Interviewer: The starting design is a nanobody against the host attachment protein from Methylomarinum, with each chain numbered sequentially rather than by an antibody scheme.

Target: MYKTWVITAESSQARFFTVPSKKEPLVQIQELLNPASKIHESELTSDLPGRTSTSGPNGNKHAKEPQVSPKEQATITFAKKIAEKVEKARGQGELEQLILVSPPKFLGLLRDNLSDQAKKMVIQSLDKNLVGQNEANIRKHLF

Starting nanobody: DVQLQASGGGSVQAGGSLRLSCVASQNIDDFLTMGWYRQVPGSQRERVALIFFENLNYAGSVEGRFTISRDNAKNSIYLQMNNLKPEDSAVYYCRAFLEGPYWGQGTQVTVSS

This is the structural model for those sequences.
């Protein structure tokens, strides 16, 4: 029904709201959790080969791979999941105006994963972590 | 059932100015956003300027040259267009948005070099 959404998100959680009007409160319609955000980094890498014992004379040095860590990959995958929800809603005609609320690093990641058409729907971005706030407090920051 | 009447288009030479007006059939505070879009034949409409509560949003190509404003008593928004360039030539549309878009009739802006 309402085609204006607020998404407040950070690397572990995203909350989706509709904006019915200037006067009515935000209405939460969905919440997504990043299950890997709670997994300790050592558990995510438990199946990776060790480099320290086989890396020649300086076995405790870790070469920085061009690839991201397992936790960073989980964060990227989470941003992609959020972007997929946005694209699906756009394609179904359920979303036409989008407000993004996220800390700078994750906000950049969200934007990088949005289609060009979805980016055009973004009418405001707010560089804040409001995921833990209630609807009234989120609304205050937007309006 | 929202009606938007846009006016103020015309022809000017590059560097000139025009002011567009859009009158809504109801209080403009009833909408979440109001703004101006433009369209060149064969292209999609593109956002030019938007009002969202106290926030103003401009396309990068017009920032610093165009100013959107409102007059709630007249149920109107305006677009002051300064330092016009030939690439600003388009049909300009007023849009209001609440549960969906409401479009006004276009007004032609033509900028000659």
């Amino acid at each position: 029904m309402y085609k204006t959404w607020v998404i407040t998100a950070e690397s572990s959680q995203a909350r989706f709201f509709t904006v019915p009007s200037k006067k009515e409160p935000l209405v939460q319609i969905q919440e997504l959790l990043n299950p890997a955000s709670k997994i300790h980094e050592s558990e995510l890498t438990s199946d990776l080969p060790g480099r320290t014992s086989t890396s020649g004379p300086n076995g405790n040095k870790h070469a920085k791979e061009p690839q991201v860590s397992p936790k960073e990959q989980a964060t990227i995958t989470f941003a992609k999941k959020i972007a997929e929800k946005v694209e699906k809603a756009r394609g179904q005609g359920e979303l036409e105006q989008l407000i993004l609320v996220s800390p700078p690093k994750f906000l950049g990641l969200l934007r990088d994963n949005l289609s060009d058409q979805a980016k055009k729907m973004v009418i405001q971005s707010l560089d804040k972590n409001l995921v833990g706030q209630n609807e009234a407090n989120i609304r205050k920051h937007l309006f | 059932d929202v009606q938007l009447q846009a006016s103020g288009g015309g022809s000017v030479q590059a560097g000139g100015s025009l002011r567009l007006s859009c009158v809504a059939s109801q209080n403009i505070d009833d909408f979440l956003t109001m703004g101006w879009y433009r369209q060149v034949p064969g292209s999609q409409r593109e956002r030019v300027a938007l009002i969202f509560f106290e926030n103003l949003n401009y396309a990068g190509s017009v920032e610093g040259r165009f100013t959107i404003s409102r007059d709630n008593a007249k149920n109107s928004i305006y677009l002051q267009m300064n330092n016009l360039k030939p690439e600003d030539s388009a049909v300009y549309y007023c849009r209001a948005f609440l549960e969906g878009p409401y479009w006004g009739q276009g007004t032609q802006v033509t900028v000659s070099s």

How does it sit?

Designer: The structures and changes in binding described here are all computed, not measured. In CDR1, the nanobody's D29 forms a salt bridge with target K22, L32 rests against target T4, V19, S21 and K22, and T33 hydrogen-bonds to target Q97. In CDR2, L50 touches target I123, F52 covers target I99, I123, Q124 and F143, and F53 meets target K22 and F143.

In CDR3, R95 also hydrogen-bonds to target Q97, F97 lies against target K3, E96 and Q97, and L98 and E99 touch target S21 and Y2 respectively. Framework R47 hydrogen-bonds to the target backbone at K120 and V122.

Interviewer: What does D29→P do in the nanobody's CDR1?

Designer: It is expected to reduce affinity sharply, and no reliable pose emerges. Proline cannot make the salt bridge to target K22, and it also restricts the backbone, so either the lost charge or a distorted loop could be responsible.

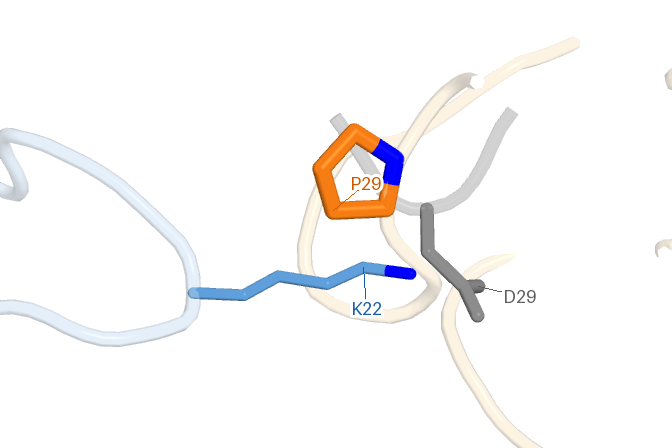
D29→P near target K22, overlaid on the earlier pose, with the old side chain gray, the new one orange and target residues blue. Only one of the repeated predictions is pictured each time, with dashes for its possible hydrogen bonds; the text counts only contacts that most of the models share.

Interviewer: What about D29→E, F52→W and F97→V together?

Designer: That variant is a far poorer predicted binder, with no dependable placement. Glutamate keeps the charge facing target K22 but lengthens its reach, tryptophan adds bulk by target I99 and F143, and valine offers less surface to target K3 and E96. Their effects cannot be separated.

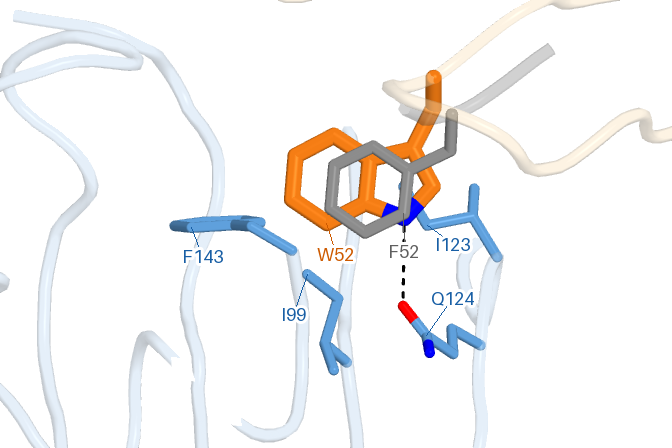
F52→W with target I99, I123, Q124 and F143.

Interviewer: And T33→S with E54→D and E99→S?

Designer: The combination is expected to hurt. Serine 33 keeps the hydrogen bond to target Q97 but loses threonine's packing there. Serine 99 only grazes the target's N-terminus, where glutamate rested on Y2, and the nanobody's F52 loses target Q124. Position 54 makes no lasting contact either way. Thinner packing is a plausible cause, and the starting design stays.

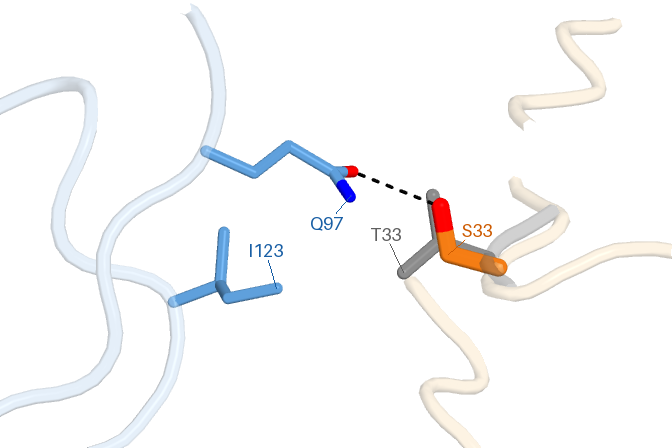
T33→S with target Q97 and I123.

Interviewer: Suppose T33→S comes with F53→V and N57→T.

Designer: This set is expected to enhance affinity, and becomes the best design so far. Valine 53 keeps contact with target F143 but leaves K22. Serine 33 still bonds to target Q97, and position 57 only brushes target I123, as before.

Elsewhere, the nanobody's F31 gains a backbone hydrogen bond to target K22, L32 reaches target F143, and N55 bonds to target Q124. Removing the ring at 53 may let the loops settle closer, though no single substitution can take the credit.

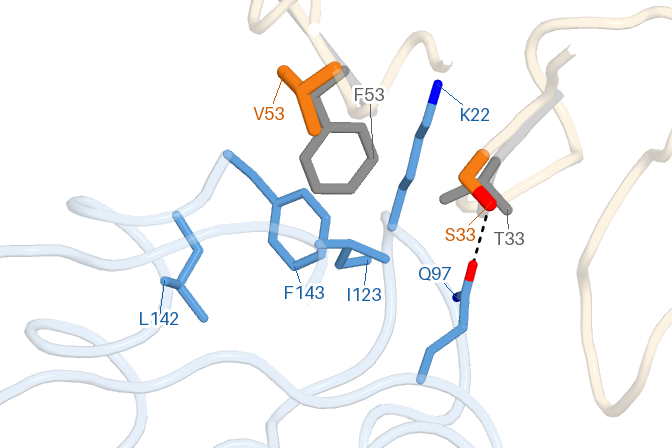
F53→V and T33→S with target K22, Q97, I123 and F143.

Interviewer: From that design, what does F52→S do in CDR2?

Designer: It is predicted to be very harmful. Phenylalanine spans target I99, I123, Q124 and F143, whereas serine touches only I123, and the nanobody adopts a different pose. The ring seems to anchor it on this largely hydrophobic patch.

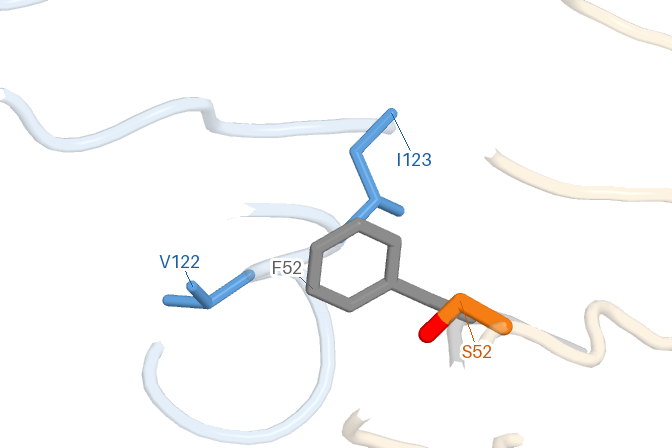
F52→S with target V122 and I123, the old binder overlaid on the new pose.

Interviewer: How does F97→I fare in CDR3?

Designer: It is predicted to be harmless, though no gain, so it is not kept. Isoleucine stays against target Q97 but gives up K3 and E96, while the nanobody's N55 stops packing against target Q124. Those contacts appear dispensable in this setting.

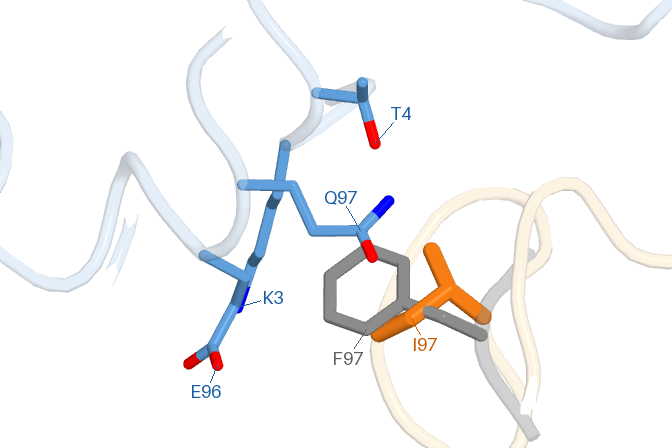
F97→I with target K3, T4, E96 and Q97.

Interviewer: And the same exchange in CDR2, F52→I?

Designer: There it is expected to hurt badly, leaving no trustworthy pose. Isoleucine is hydrophobic too, so that property alone seems insufficient. A short, branched side chain probably cannot stretch from target I123 to F143 as the flat ring does.

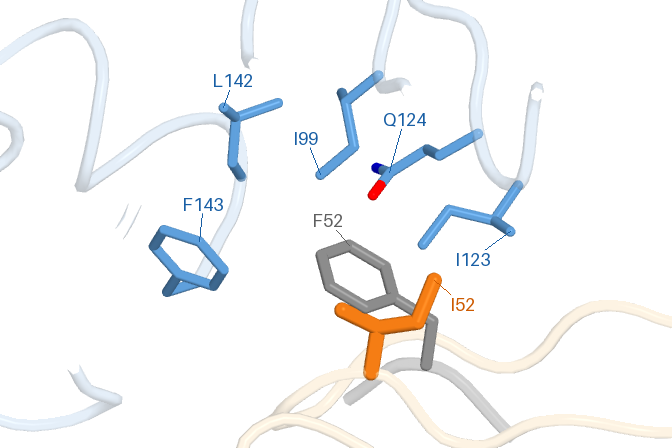
F52→I with target I99, I123, Q124 and F143.

Interviewer: What happens with L32→H in CDR1?

Designer: Predicted affinity falls steeply, and the placement becomes uncertain. Leucine nestles among target T4, V19, S21, K22 and F143. Histidine's rigid, polar ring probably suits a spot lined by valine and phenylalanine poorly.

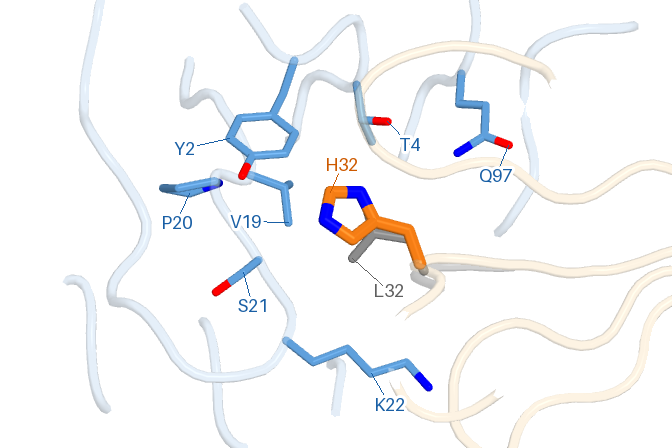
L32→H with target T4, V19, S21 and K22.

Interviewer: Take L50→P, L98→Y and P101→F as a group.

Designer: They make a much poorer predicted binder, without a credible pose. Previously, L50 touches target I123, L98 skims target T4 and P20, and P101 rests on target E96. Proline at 50 could disrupt a nanobody strand, and the new rings could crowd CDR3, but the cause is unresolved.

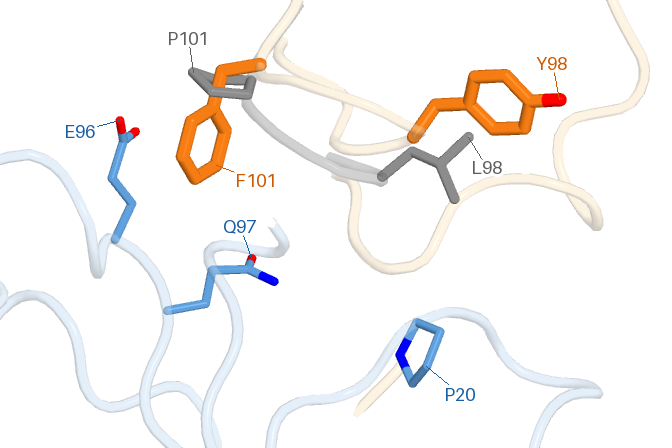
P101→F and L98→Y with target P20, E96 and Q97, overlaid on the earlier pose.

Interviewer: What about P101→L alone?

Designer: It is expected to reduce affinity greatly. Leucine still lies against target E96 and even adds a backbone hydrogen bond to it. However, the nanobody's L32 loses target F143, N55 loses its packing on target Q124, and E99 loses target Y2. Proline may hold CDR3 in a shape that supports the wider interface.

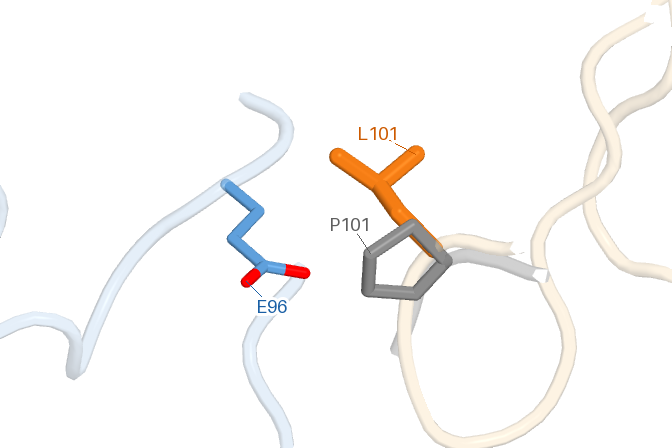
P101→L with target E96.

Interviewer: And S33→T, which restores the starting residue?

Designer: That is expected to help, and the variant becomes the best design so far. The hydrogen bond to target Q97 remains, and threonine, with its extra methyl group, also packs against target Q97 and I123. The nanobody's N55 loses its packing on target Q124, apparently an affordable trade. This suggests the earlier gain comes from F53→V, N57→T or both, despite the serine.

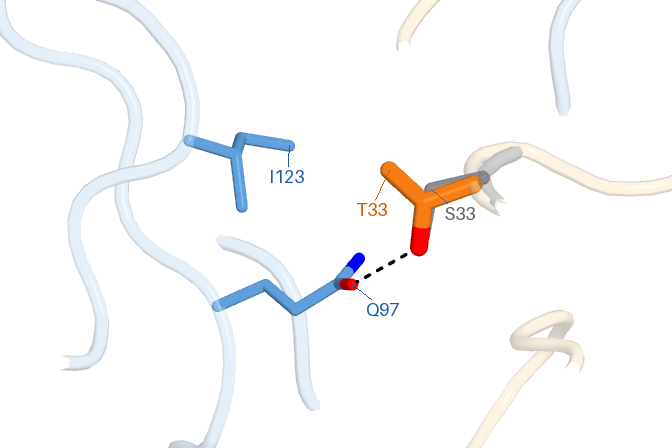
S33→T with target Q97 and I123.

Interviewer: With threonine in place, what does L32→Q do?

Designer: It is predicted to be strongly harmful, and no convincing pose remains. Glutamine is close to leucine in size but brings a polar amide toward target V19 and F143. Together with the histidine result, this suggests the site disfavors polar groups.

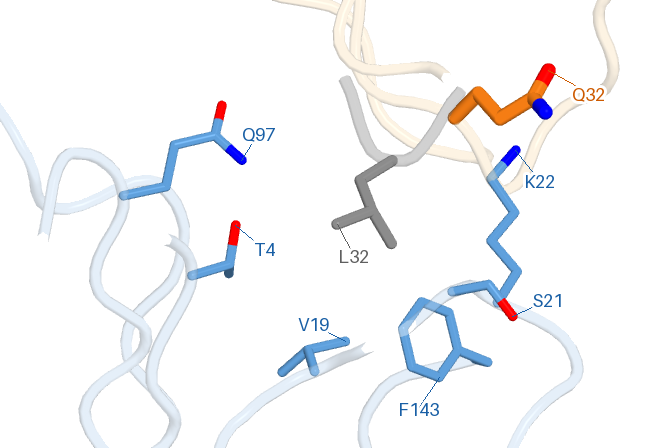
L32→Q with target T4, V19, S21 and F143, overlaid on the earlier pose.

Interviewer: How about D29→W, F52→D and N55→E?

Designer: Together they are expected to hurt severely, with no settled pose. In the best design so far, D29 makes a backbone hydrogen bond with target K22, and N55 scarcely reaches target I123 and Q124. Swapping the nanobody's F52 ring for a charge beside target I99 and F143 is a likely culprit, though the others may contribute.

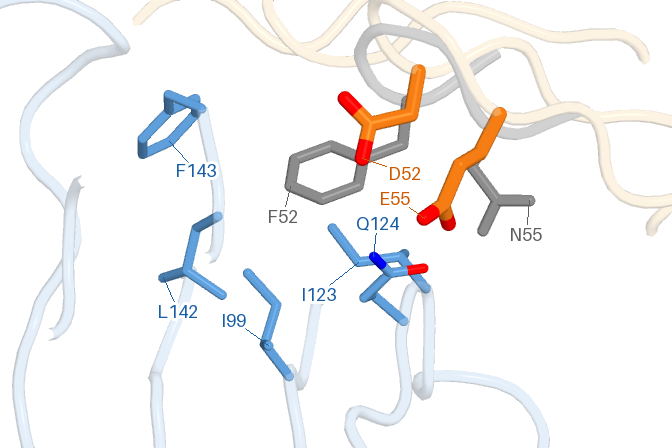
F52→D and N55→E with target I99, I123, Q124 and F143, overlaid on the earlier pose.

Interviewer: And L32→W, N55→F and F97→Y?

Designer: This is a far poorer predicted binder, which cannot be placed reliably. Every side chain grows: position 32 by target V19, position 55 near target Q124, and position 97 by target E96 and Q97. Crowding is plausible, especially at the closely surrounded position 32, but remains an inference.

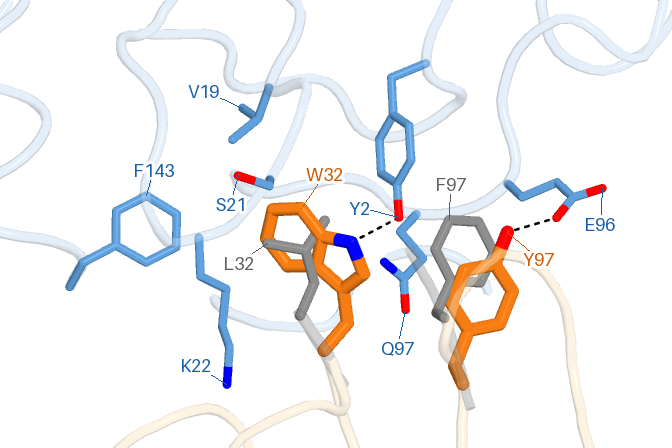
L32→W and F97→Y with target V19, K22, E96, Q97 and F143.

Interviewer: What comes of F31→W, T33→Q and F52→Y?

Designer: They are expected to reduce affinity heavily, and the pose is unresolved. Tryptophan enlarges the residue whose backbone bonds to target K22, glutamine may overshoot threonine's fit against target Q97, and tyrosine adds a hydroxyl at the patch around target I99. Tyrosine alone cannot be judged from this.

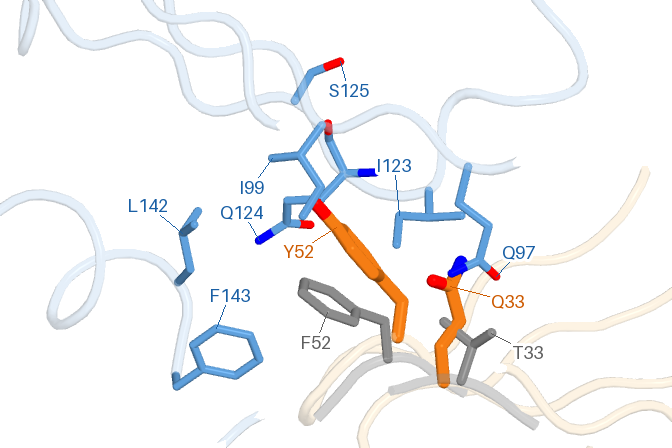
F52→Y and T33→Q with target Q97, I99, I123 and F143, overlaid on the earlier pose.

Interviewer: What does F31→R do by itself?

Designer: It is predicted to be highly harmful, with no reliable pose. The nanobody's F31 contacts target K22 through a backbone hydrogen bond, which arginine could also make, so the contacts do not explain this. Perhaps the ring supports CDR1, or the new positive charge repels target K22 and K23.

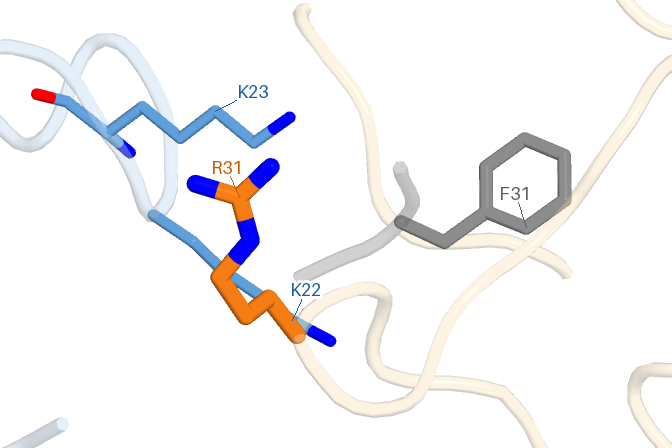
F31→R with target K22 and K23, overlaid on the earlier pose.

Interviewer: And L32→I?

Designer: That gives a better predicted binder, now the best design so far. Isoleucine keeps target T4, V19 and S21 but lets go of K22 and F143, and the nanobody's F31 loses its bond to target K22. The contacts alone do not account for the gain. The side chain stays nonpolar and equal in size, so its different branching may simply fit better.

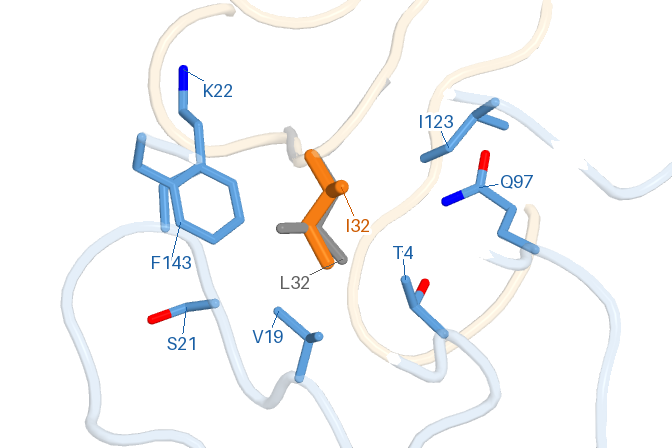
L32→I with target T4, V19, S21, K22 and F143.

Interviewer: What about F52→L, R95→H and F97→G on that design?

Designer: The variant is expected to hurt a great deal, and has no dependable pose. It removes the ring covering target I99 and F143, shortens a hydrogen-bond partner of target Q97, and strips away the side chain lying against target K3 and E96. Any of these could matter, and none is kept.

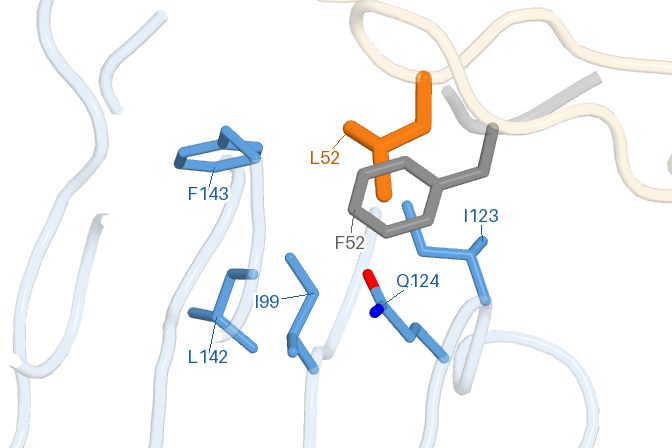
F52→L with target I99, I123, Q124 and F143.

Interviewer: Which design comes out best overall?

Designer: The one carrying L32→I, F53→V and N57→T, with threonine restored at 33. It is a far better predicted binder than the start, and its interface is modelled with confidence.

Final nanobody: DVQLQASGGGSVQAGGSLRLSCVASQNIDDFITMGWYRQVPGSQRERVALIFVENLTYAGSVEGRFTISRDNAKNSIYLQMNNLKPEDSAVYYCRAFLEGPYWGQGTQVTVSS

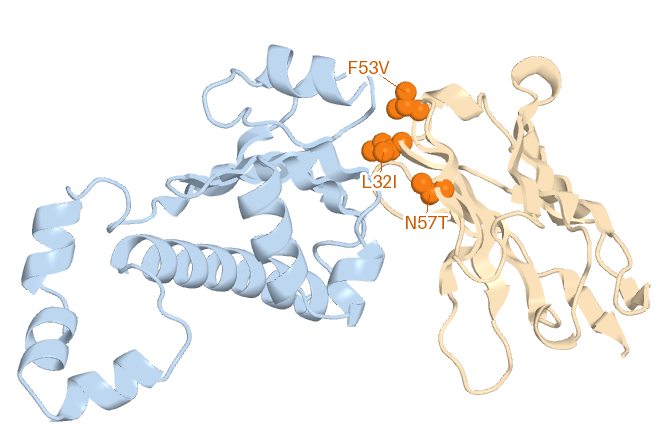
The final complex, with the target pale blue, the nanobody pale orange and side chains that differ from the start as orange spheres.

Interviewer: So what does this target want from a binder?

Designer: The predictions favor phenylalanine at nanobody position 52, spread across target I99, I123, Q124 and F143, and a medium-sized nonpolar residue at 32, preferably isoleucine, against target T4, V19 and S21. At 33 they favor threonine, which both bonds to and packs against target Q97, alongside the nanobody's R95. Valine at 53 and threonine at 57 are favored as a pair, with their separate contributions unknown. Nanobody position 97 accepts isoleucine as well as phenylalanine.

The predictions favor keeping the nanobody's D29, F31 and P101, possibly for loop shape as much as contact. They argue against polar side chains at 32, serine or isoleucine at 52, proline at 29, arginine at 31 and leucine at 101, where even an added hydrogen bond does not make up for a poorer overall fit.